The target was a head-closure protein, possibly a single domain of it, and the binder was an antibody Fv with a heavy and a light chain. All structures and binding effects described here were computed, and only experiments could confirm them.

Target sequence: MAVKQYPYKLKALIHSEGYFDQSTAEWTGGTSEWVDFGFCRDEGSTSKKQTEDGEFYIQTSVIYAPKSIKNIDKGTKVQVWDGDALRLEGNVVNFVKDQLHARIWL

Starting design: VH: QVQLVQSGAEVKKPGASVKVSCKASGYTLTDYITNWVRQATGQGLEWMGGMYPSIGLKGYAQKFQGRVTMTTNTAISTAYMELSSLRSEDTAVYYCVRQDVYDDDDYDINRFDPWGQGTLVTVSS VL: QSVLTQPPSASGTPGQRVTISCSGSSSFISDSYVSWYQQLPGTAPKLLIYSNNKRPSGVPDRFSGSKSGTSASLAIGGLQSEDEADYYCAASPIGRFLGLVFGGGTRLTVL

Modelled complex:
Amino acid sequence: MAVKQYPYKLKALIHSEGYFDQSTAEWTGGTSEWVDFGFCRDEGSTSKKQTEDGEFYIQTSVIYAPKSIKNIDKGTKVQVWDGDALRLEGNVVNFVKDQLHARIWL
Amino acid sequence: QVQLVQSGAEVKKPGASVKVSCKASGYTLTDYITNWVRQATGQGLEWMGGMYPSIGLKGYAQKFQGRVTMTTNTAISTAYMELSSLRSEDTAVYYCVRQDVYDDDDYDINRFDPWGQGTLVTVSS
Amino acid sequence: QSVLTQPPSASGTPGQRVTISCSGSSSFISDSYVSWYQQLPGTAPKLLIYSNNKRPSGVPDRFSGSKSGTSASLAIGGLQSEDEADYYCAASPIGRFLGLVFGGGTRLTVL
Repeated sequence: MAVKQYPYKLKALIHSEGYFDQSTAEWTGGTSEWVDFGFCRDEGSTSKKQTEDGEFYIQTSVIYAPKSIKNIDKGTKVQVWDGDALRLEGNVVNFVKDQLHARIWL
Repeated sequence: QVQLVQSGAEVKKPGASVKVSCKASGYTLTDYITNWVRQATGQGLEWMGGMYPSIGLKGYAQKFQGRVTMTTNTAISTAYMELSSLRSEDTAVYYCVRQDVYDDDDYDINRFDPWGQGTLVTVSS
Repeated sequence: QSVLTQPPSASGTPGQRVTISCSGSSSFISDSYVSWYQQLPGTAPKLLIYSNNKRPSGVPDRFSGSKSGTSASLAIGGLQSEDEADYYCAASPIGRFLGLVFGGGTRLTVL
């Protein structure tokens, strides 16, 4: 069985057709929809931090997708699905396209 | 060069509608958000709404709910804002402005330029 | 009635540094991208600062922006007579593509 590069599905929660109240800076109305952003692969990431008391580790999630993926705004809620199984949910912290991949940090 | 050129000044009576055009050149209109901002004489800037055609996104300021419609004609690289049921307080200069939300080198980009030259709409009886 | 408050006026003399504030309610400023615009009489606004502190090409580095807590600031160093204009802050919520609020504007006089 061959390993797929992007075996999972990426969805993002998009708000559309709402109204913005400039006196409160709040959105009202409209709909929130989980929009299919194509195939992806999520992986855990561990980075090392140094402090005066020693070292500790921070775990983060990174999602890889094809470069053709539509841009995803910072703070957008996303989900990664394996069929009907939810693998990961979080809010986008960073989104980078390089020559090979789009990478999405949570 | 990247620029936005708007339609000319208009004079309208109360109750009428106005449709202002904004022709984009030097970039692909659907790849960016187009916003509309107005400014009454001697007053501040006021956001009216915007749209992001490539993902089908529209949003309007609540103040204009039911009166404003924003559309595009991608074949001629032109965005439109239509405001109906005009009142004297709608007398203002109307600007379109491009919003860039992506850069390969800078994901935190949220950049509003260029601006159109403005379209004066005068509503008088 | 804007959620963003700017002083209505500011002044300085040539060569001085002037700071224009932009205050928001609660966490709005901290949860938004802030931008600044210069408007000369009879002209469209011109972008000075985007994404809190970034300058587009062609804007002199004597213009700088910063953001802290519920407040943002535009600093103009080496003040020149041509800097006499109206200045607007604006904020757009992070996590949404759309939505923009302008401050009331600050008229800068160069004495």

Residues are numbered sequentially along each chain, not by an antibody convention. The site included a target segment from His15 to Trp27, containing the aromatic residues Tyr19, Phe20 and Trp27. It extended over a polar loop bearing Asn71, Asp73 and Lys74 to the region around Phe95. In the starting model, heavy CDR-H2 and nearby framework ran along the first segment, CDR-H3 reached Lys74 and Phe95, and light CDR-L3 spanned the aromatics and the polar loop.

## Trial 1: Heavy Y107L, light R96F and L100F

The binder was altered by heavy Y107L, light R96F and light L100F, and its predicted grip on the target loosened. In CDR-H3, heavy Tyr107 had hydrogen-bonded to the backbone of target Lys74 and rested against Lys74, Val92, Asn94 and Phe95. In CDR-L3, light Arg96 had touched target His15 and Trp27, while the backbone of light Leu100 bonded to Gln22.

The variant could not be placed reliably on the target. Leucine lacks tyrosine's hydroxyl, which may have mattered, but no single mutation could be blamed. The starting design remained the running best.

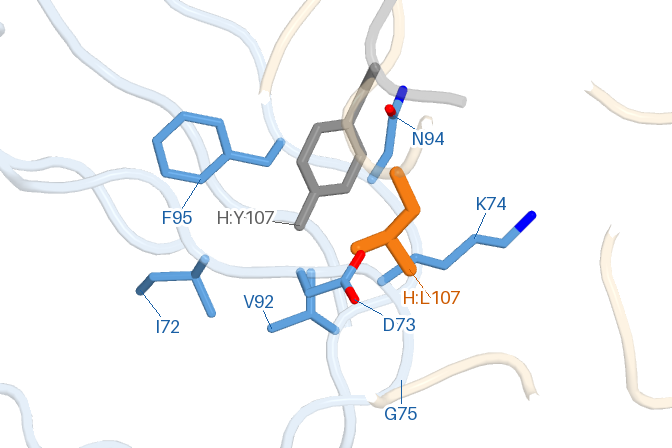
Heavy Y107L is overlaid on the earlier pose near target Lys74, Val92, Asn94 and Phe95, with the old side chain gray, the new one orange and target residues blue. Only one of the repeated predictions is pictured each time, with dashes for its possible hydrogen bonds; some don't hold up in repeat predictions, and the text doesn't count them.

## Trial 2: Light L100Q

For the binder carrying light L100Q, predicted association was disfavored relative to the running best. Leucine's bond to target Gln22 had come from its backbone, which glutamine could also supply, so that contact did not explain why the binding mode became uncertain. A polar amide may have supported the loop less well than a nonpolar side chain. The mutation was dropped.

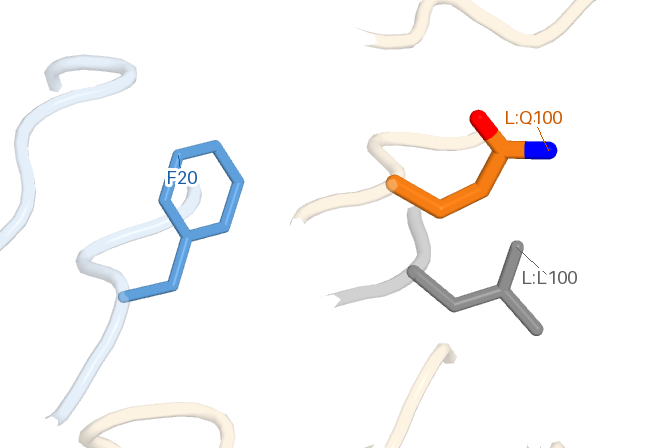
Light L100Q is shown with target Phe20.

## Trial 3: Heavy K58H, light G95T and G99I

The computed effect of heavy K58H, light G95T and light G99I was a reduction in binding. Heavy Lys58 in CDR-H2 and light Gly95 had formed main-chain hydrogen bonds with target Glu17 and Lys74, respectively. Light Gly99 had only grazed target Phe20 and Trp27.

No dependable arrangement emerged for the variant. Replacing two glycines with β-branched residues could have strained CDR-L3, although the histidine might also have contributed. None of the three was kept.

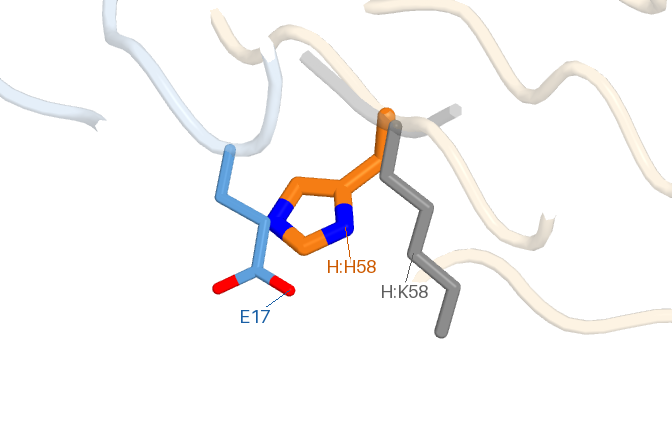
Heavy K58H is overlaid on the earlier pose beside target Glu17.

## Trial 4: Heavy D108L

The heavy D108L variant was predicted to be an impaired binder. Heavy Asp108 in CDR-H3 had formed a salt bridge with target Lys74, which uncharged leucine cannot do. The model no longer settled on a clear pose, suggesting that this charge pair helped position the starting design. Aspartate stayed.

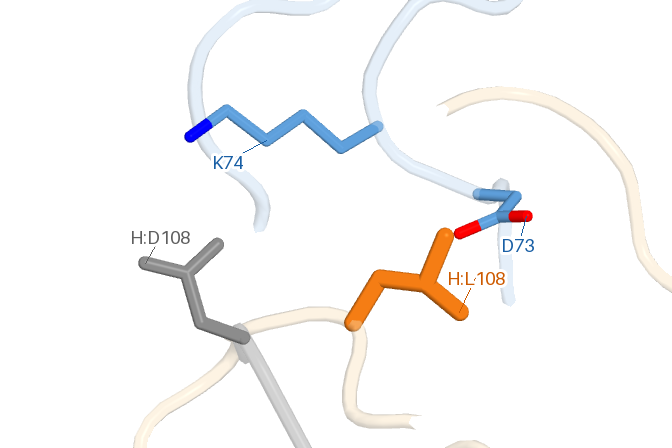
Heavy D108L is overlaid on the earlier pose near target Asp73 and Lys74.

## Trial 5: Light L100W

Light L100W tightened the binder's predicted grip. Tryptophan kept the backbone bond to target Gln22, and the gains appeared elsewhere. Heavy Tyr52 now hydrogen-bonded to the backbone of target Asn71, while light Phe97 leaned on Asn71 and bonded through its own backbone to Asp73.

The benefit therefore seemed indirect, with the large ring perhaps bracing neighboring loops in a way that leucine and glutamine did not. The earlier phenylalanine, tested alongside other mutations, offered no clean comparison. This variant became the running best.

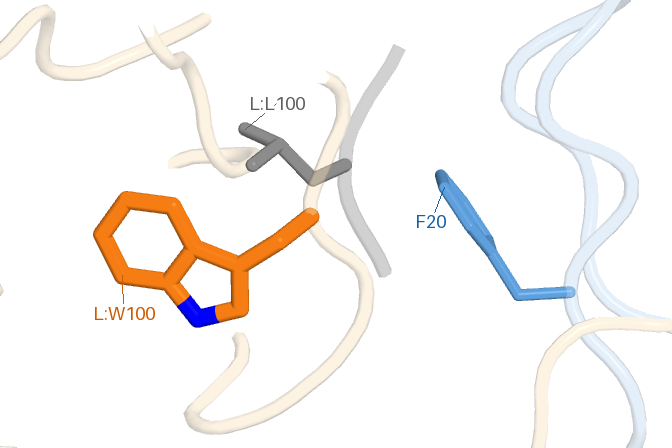
Light L100W is shown with target Phe20.

## Trial 6: Light F97S

With light F97S, modelled association was favored over the running best. Phenylalanine had lain against target Asn71, Ile72 and Asp73. Serine gave up that packing, kept the backbone bond to Asp73 and added a side-chain hydrogen bond to it. Light Arg96 lost its Trp27 contact and its backbone bond to Asp73, but now lay against Asp73 in a salt bridge. Light Val101 lost touch with target Gln22.

A small hydroxyl probably suited the target's carboxylate better than a hydrophobic ring did. The mutation was carried forward with L100W.

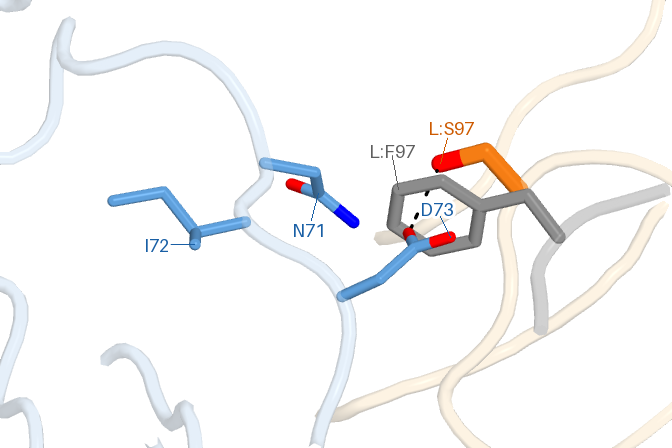
Light F97S is shown against target Asn71, Ile72 and Asp73.

## Trial 7: Heavy Y102L, light R96Q and G99P

Judged against the running best, heavy Y102L, light R96Q and light G99P together improved predicted binding. Heavy Tyr102 in CDR-H3 had bonded to the backbone of target Ile69 and touched Asn71 and Lys97, whereas leucine nestled against Phe95, Val96 and Lys97. Light Gln96 stayed against target Asp73 but exchanged the salt bridge for a hydrogen bond to the Lys74 backbone. Light Pro99 sat against target Phe20 and Trp27, which glycine had scarcely reached.

Better nonpolar packing plausibly outweighed the losses, which included heavy Trp47's contact with Phe20 and light Trp100's bond to Gln22. The credit could not be divided, and all three mutations joined the running best.

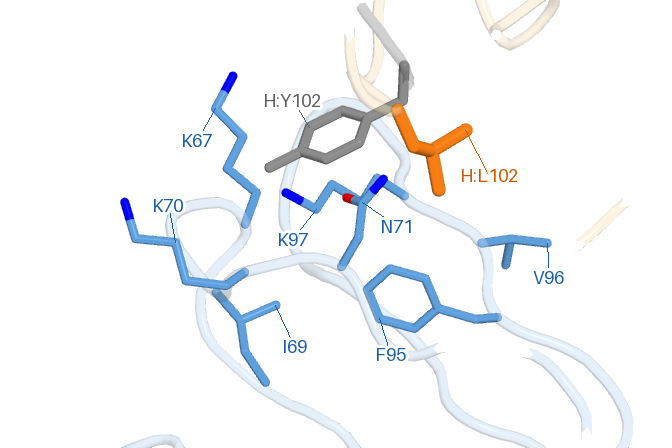
Heavy Y102L is shown among target Ile69, Asn71, Phe95, Val96 and Lys97.

## Trial 8: Heavy Y52I

The predicted verdict on heavy Y52I was an impaired binder. Heavy Tyr52 in CDR-H2 had both rested on target Asn71 and hydrogen-bonded to its backbone. Isoleucine made no lasting contact with the target, presumably because it is shorter and has no hydroxyl. Tyrosine was retained.

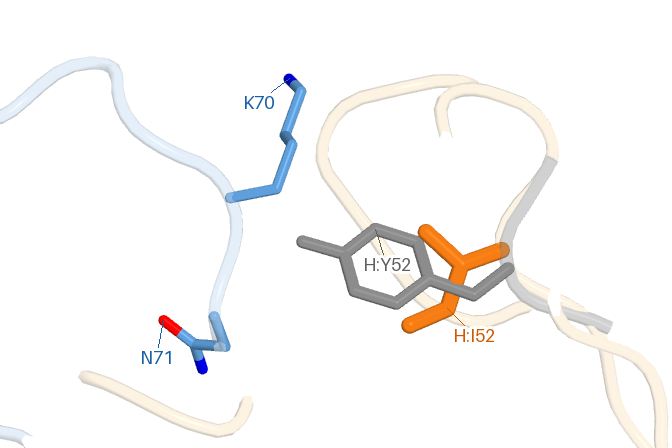
Heavy Y52I is shown near target Lys70 and Asn71.

## Trial 9: Heavy L102M, light G95Y and L98N

The binder was altered by heavy L102M, light G95Y and light L98N, and its computed grip loosened greatly. Methionine kept leucine's contact with target Phe95 but lost Val96 and Lys97. Light Tyr95 preserved the main-chain bond with target Lys74 and added packing there. Light Asn98 still touched target Trp27, and heavy Tyr60 gained contact with Glu17.

These modest shifts did not fully explain so large a decline. Poorer packing at heavy 102, a polar amide against tryptophan and the loss of glycine's flexibility were all possible causes. The set was discarded.

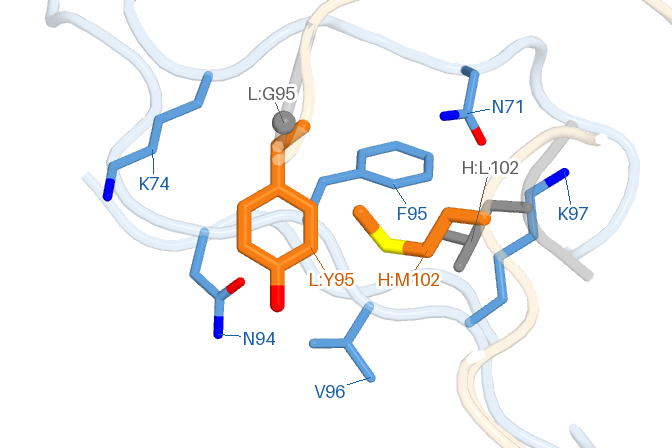
Heavy L102M and light G95Y are shown with target Lys74, Phe95, Val96 and Lys97.

## Trial 10: Heavy D31E, light L98Y and P99D

For the binder carrying heavy D31E, light L98Y and light P99D, predicted association was strongly disfavored. Heavy Asp31 in CDR-H1 had formed a salt bridge with target Lys70. Light Leu98 and Pro99 had covered target Trp27, with the proline also meeting Phe20.

The variant's position on the target was unresolved. Glutamate preserves the charge, so a carboxylate against the aromatics or crowding by tyrosine seemed likelier causes, though neither was isolated. The running best stood.

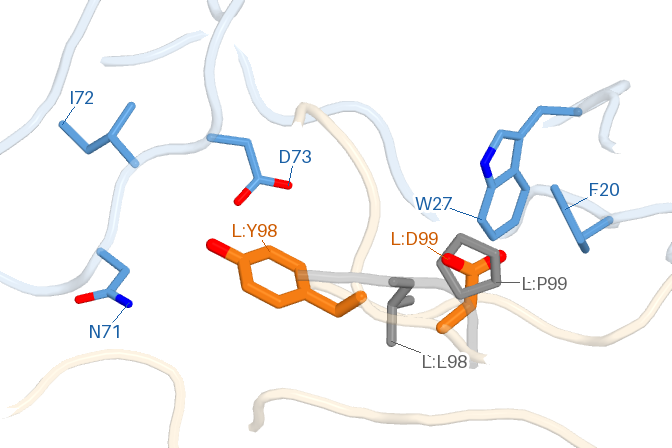
Light P99D and L98Y are overlaid on the earlier pose near target Phe20, Trp27 and Asp73.

## Trial 11: Heavy K58Y and D104R, light S97H

The modelled effect of heavy K58Y, heavy D104R and light S97H was a large reduction in binding. Heavy Lys58 had formed a salt bridge with target Glu17, alongside backbone bonds to Ser16 and Glu17. Heavy Asp104 in CDR-H3 had paired with target Lys67 and touched Lys97 and Asp98, while light Ser97 bonded to Asp73.

No trustworthy pose was found. The mutations removed one charge, reversed another near target lysines and replaced serine with a bulkier ring, any of which could have been costly. None was adopted.

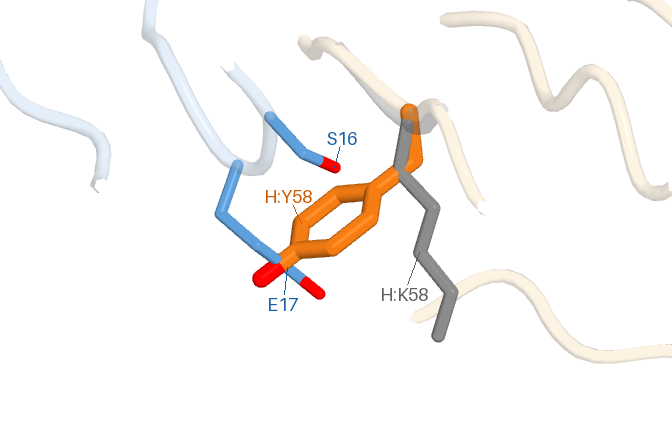
Heavy K58Y is overlaid on the earlier pose beside target Ser16 and Glu17.

## Trial 12: Light S97L

The light S97L variant was predicted to be a severely impaired binder, and its placement was uncertain. Leucine could not reproduce serine's side-chain hydrogen bond to target Asp73. Earlier designs had accommodated phenylalanine here, but both comparisons favored serine, supporting the inference that Asp73 preferred a small polar partner. Serine stayed.

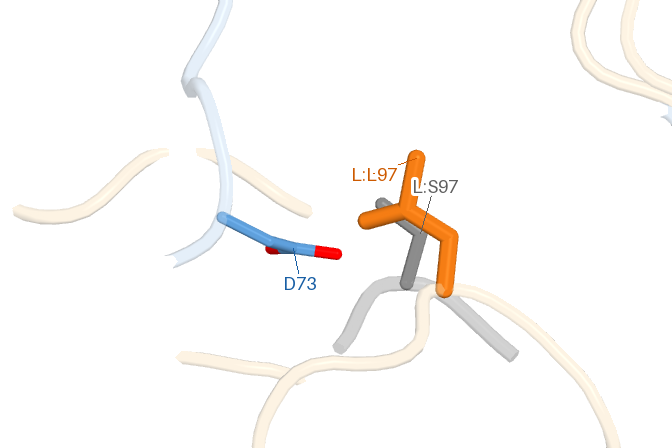
Light S97L is shown with target Asp73.

## Trial 13: Heavy Y52L, S54G and G59A

Heavy Y52L, S54G and G59A, all in CDR-H2, greatly loosened the predicted grip. Leu52 and Gly54 no longer held target Asn71 and Lys70, respectively. Ala59 pressed against target Trp27, which glycine had only brushed. Heavy Leu57 lost target Ser16, and light Leu98 lost Trp27.

New contacts from heavy Thr30 to Lys70, heavy Ile55 to Val35 and light Trp100 to Gln22 did not compensate. As Y52I suggested, removing tyrosine probably contributed, but its share was unknown. The mutations were rejected.

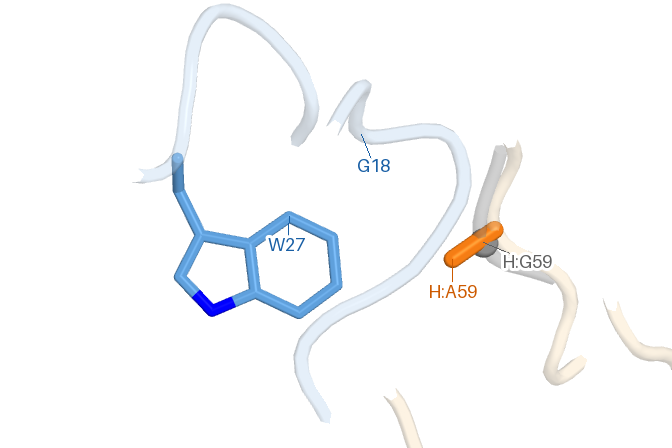
Heavy G59A is shown near target Gly18 and Trp27.

## Trial 14: Light L98I

For the binder carrying light L98I, predicted association was about on par with the running best. Isoleucine lay against target Trp27 as leucine had, suggesting that this contact tolerated either branching pattern. With no clear gain, leucine was kept.

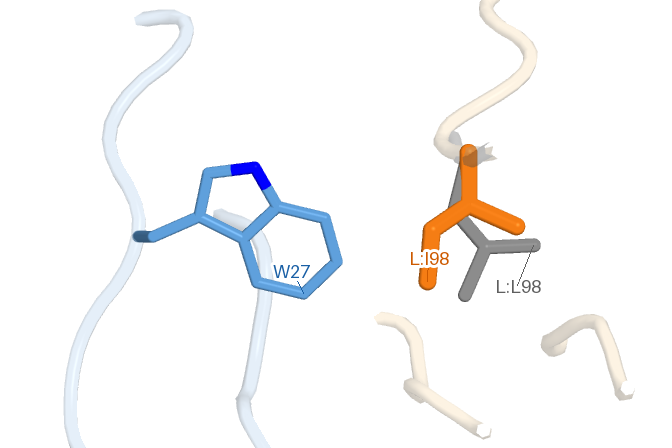
Light L98I is shown against target Trp27.

## The resulting design

The best design overall came from trial 7 and carried heavy Y102L with light R96Q, F97S, G99P and L100W. It was predicted to bind far better than the start, with a confidently modelled interface.

Final design: VH: QVQLVQSGAEVKKPGASVKVSCKASGYTLTDYITNWVRQATGQGLEWMGGMYPSIGLKGYAQKFQGRVTMTTNTAISTAYMELSSLRSEDTAVYYCVRQDVLDDDDYDINRFDPWGQGTLVTVSS VL: QSVLTQPPSASGTPGQRVTISCSGSSSFISDSYVSWYQQLPGTAPKLLIYSNNKRPSGVPDRFSGSKSGTSASLAIGGLQSEDEADYYCAASPIGQSLPWVFGGGTRLTVL

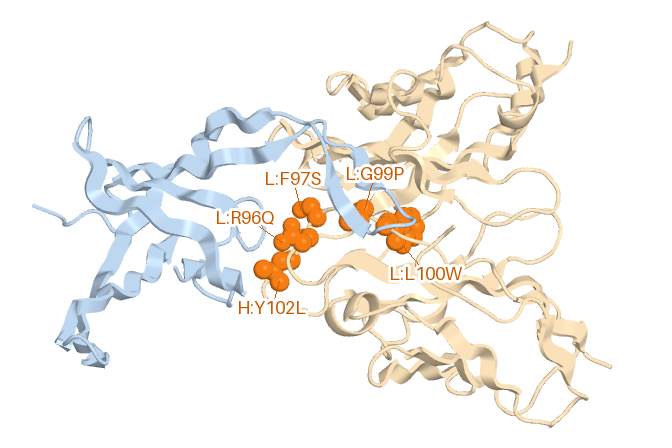
The whole final complex is shown with the target pale blue, the binder pale orange and side chains differing from the start as orange spheres.

## What the target wants

The predictions favored nonpolar side chains on the target's hydrophobic patches: leucine or isoleucine at light 98 against Trp27, proline at light 99 against Phe20 and Trp27, and leucine at heavy 102 against Phe95 and Val96. The last two were supported only in combination. Tryptophan at light 100 appeared to help indirectly.

On the polar loop, the clearest predicted preferences were serine at light 97 for target Asp73 and tyrosine at heavy 52 for Asn71. Heavy Asp31, Lys58 and Asp104 complemented target Lys70, Glu17 and Lys67, although none was tested alone. Main-chain bonds from heavy Lys58, Tyr60 and Gln62 held the target's Glu17 to Phe20 segment, while light Gly95 and Gln96 bonded to the Lys74 backbone. Heavy Asp108 mattered in the starting design, though its salt bridge was absent from the final model.

The predictions argued against hydrophobic residues at light 97, aliphatic replacements for heavy Tyr52 and glutamine at light 100. More tentatively, they discouraged disturbing the charge pairs, enlarging light Gly95, or placing polar or charged groups against the target's Phe20 and Trp27.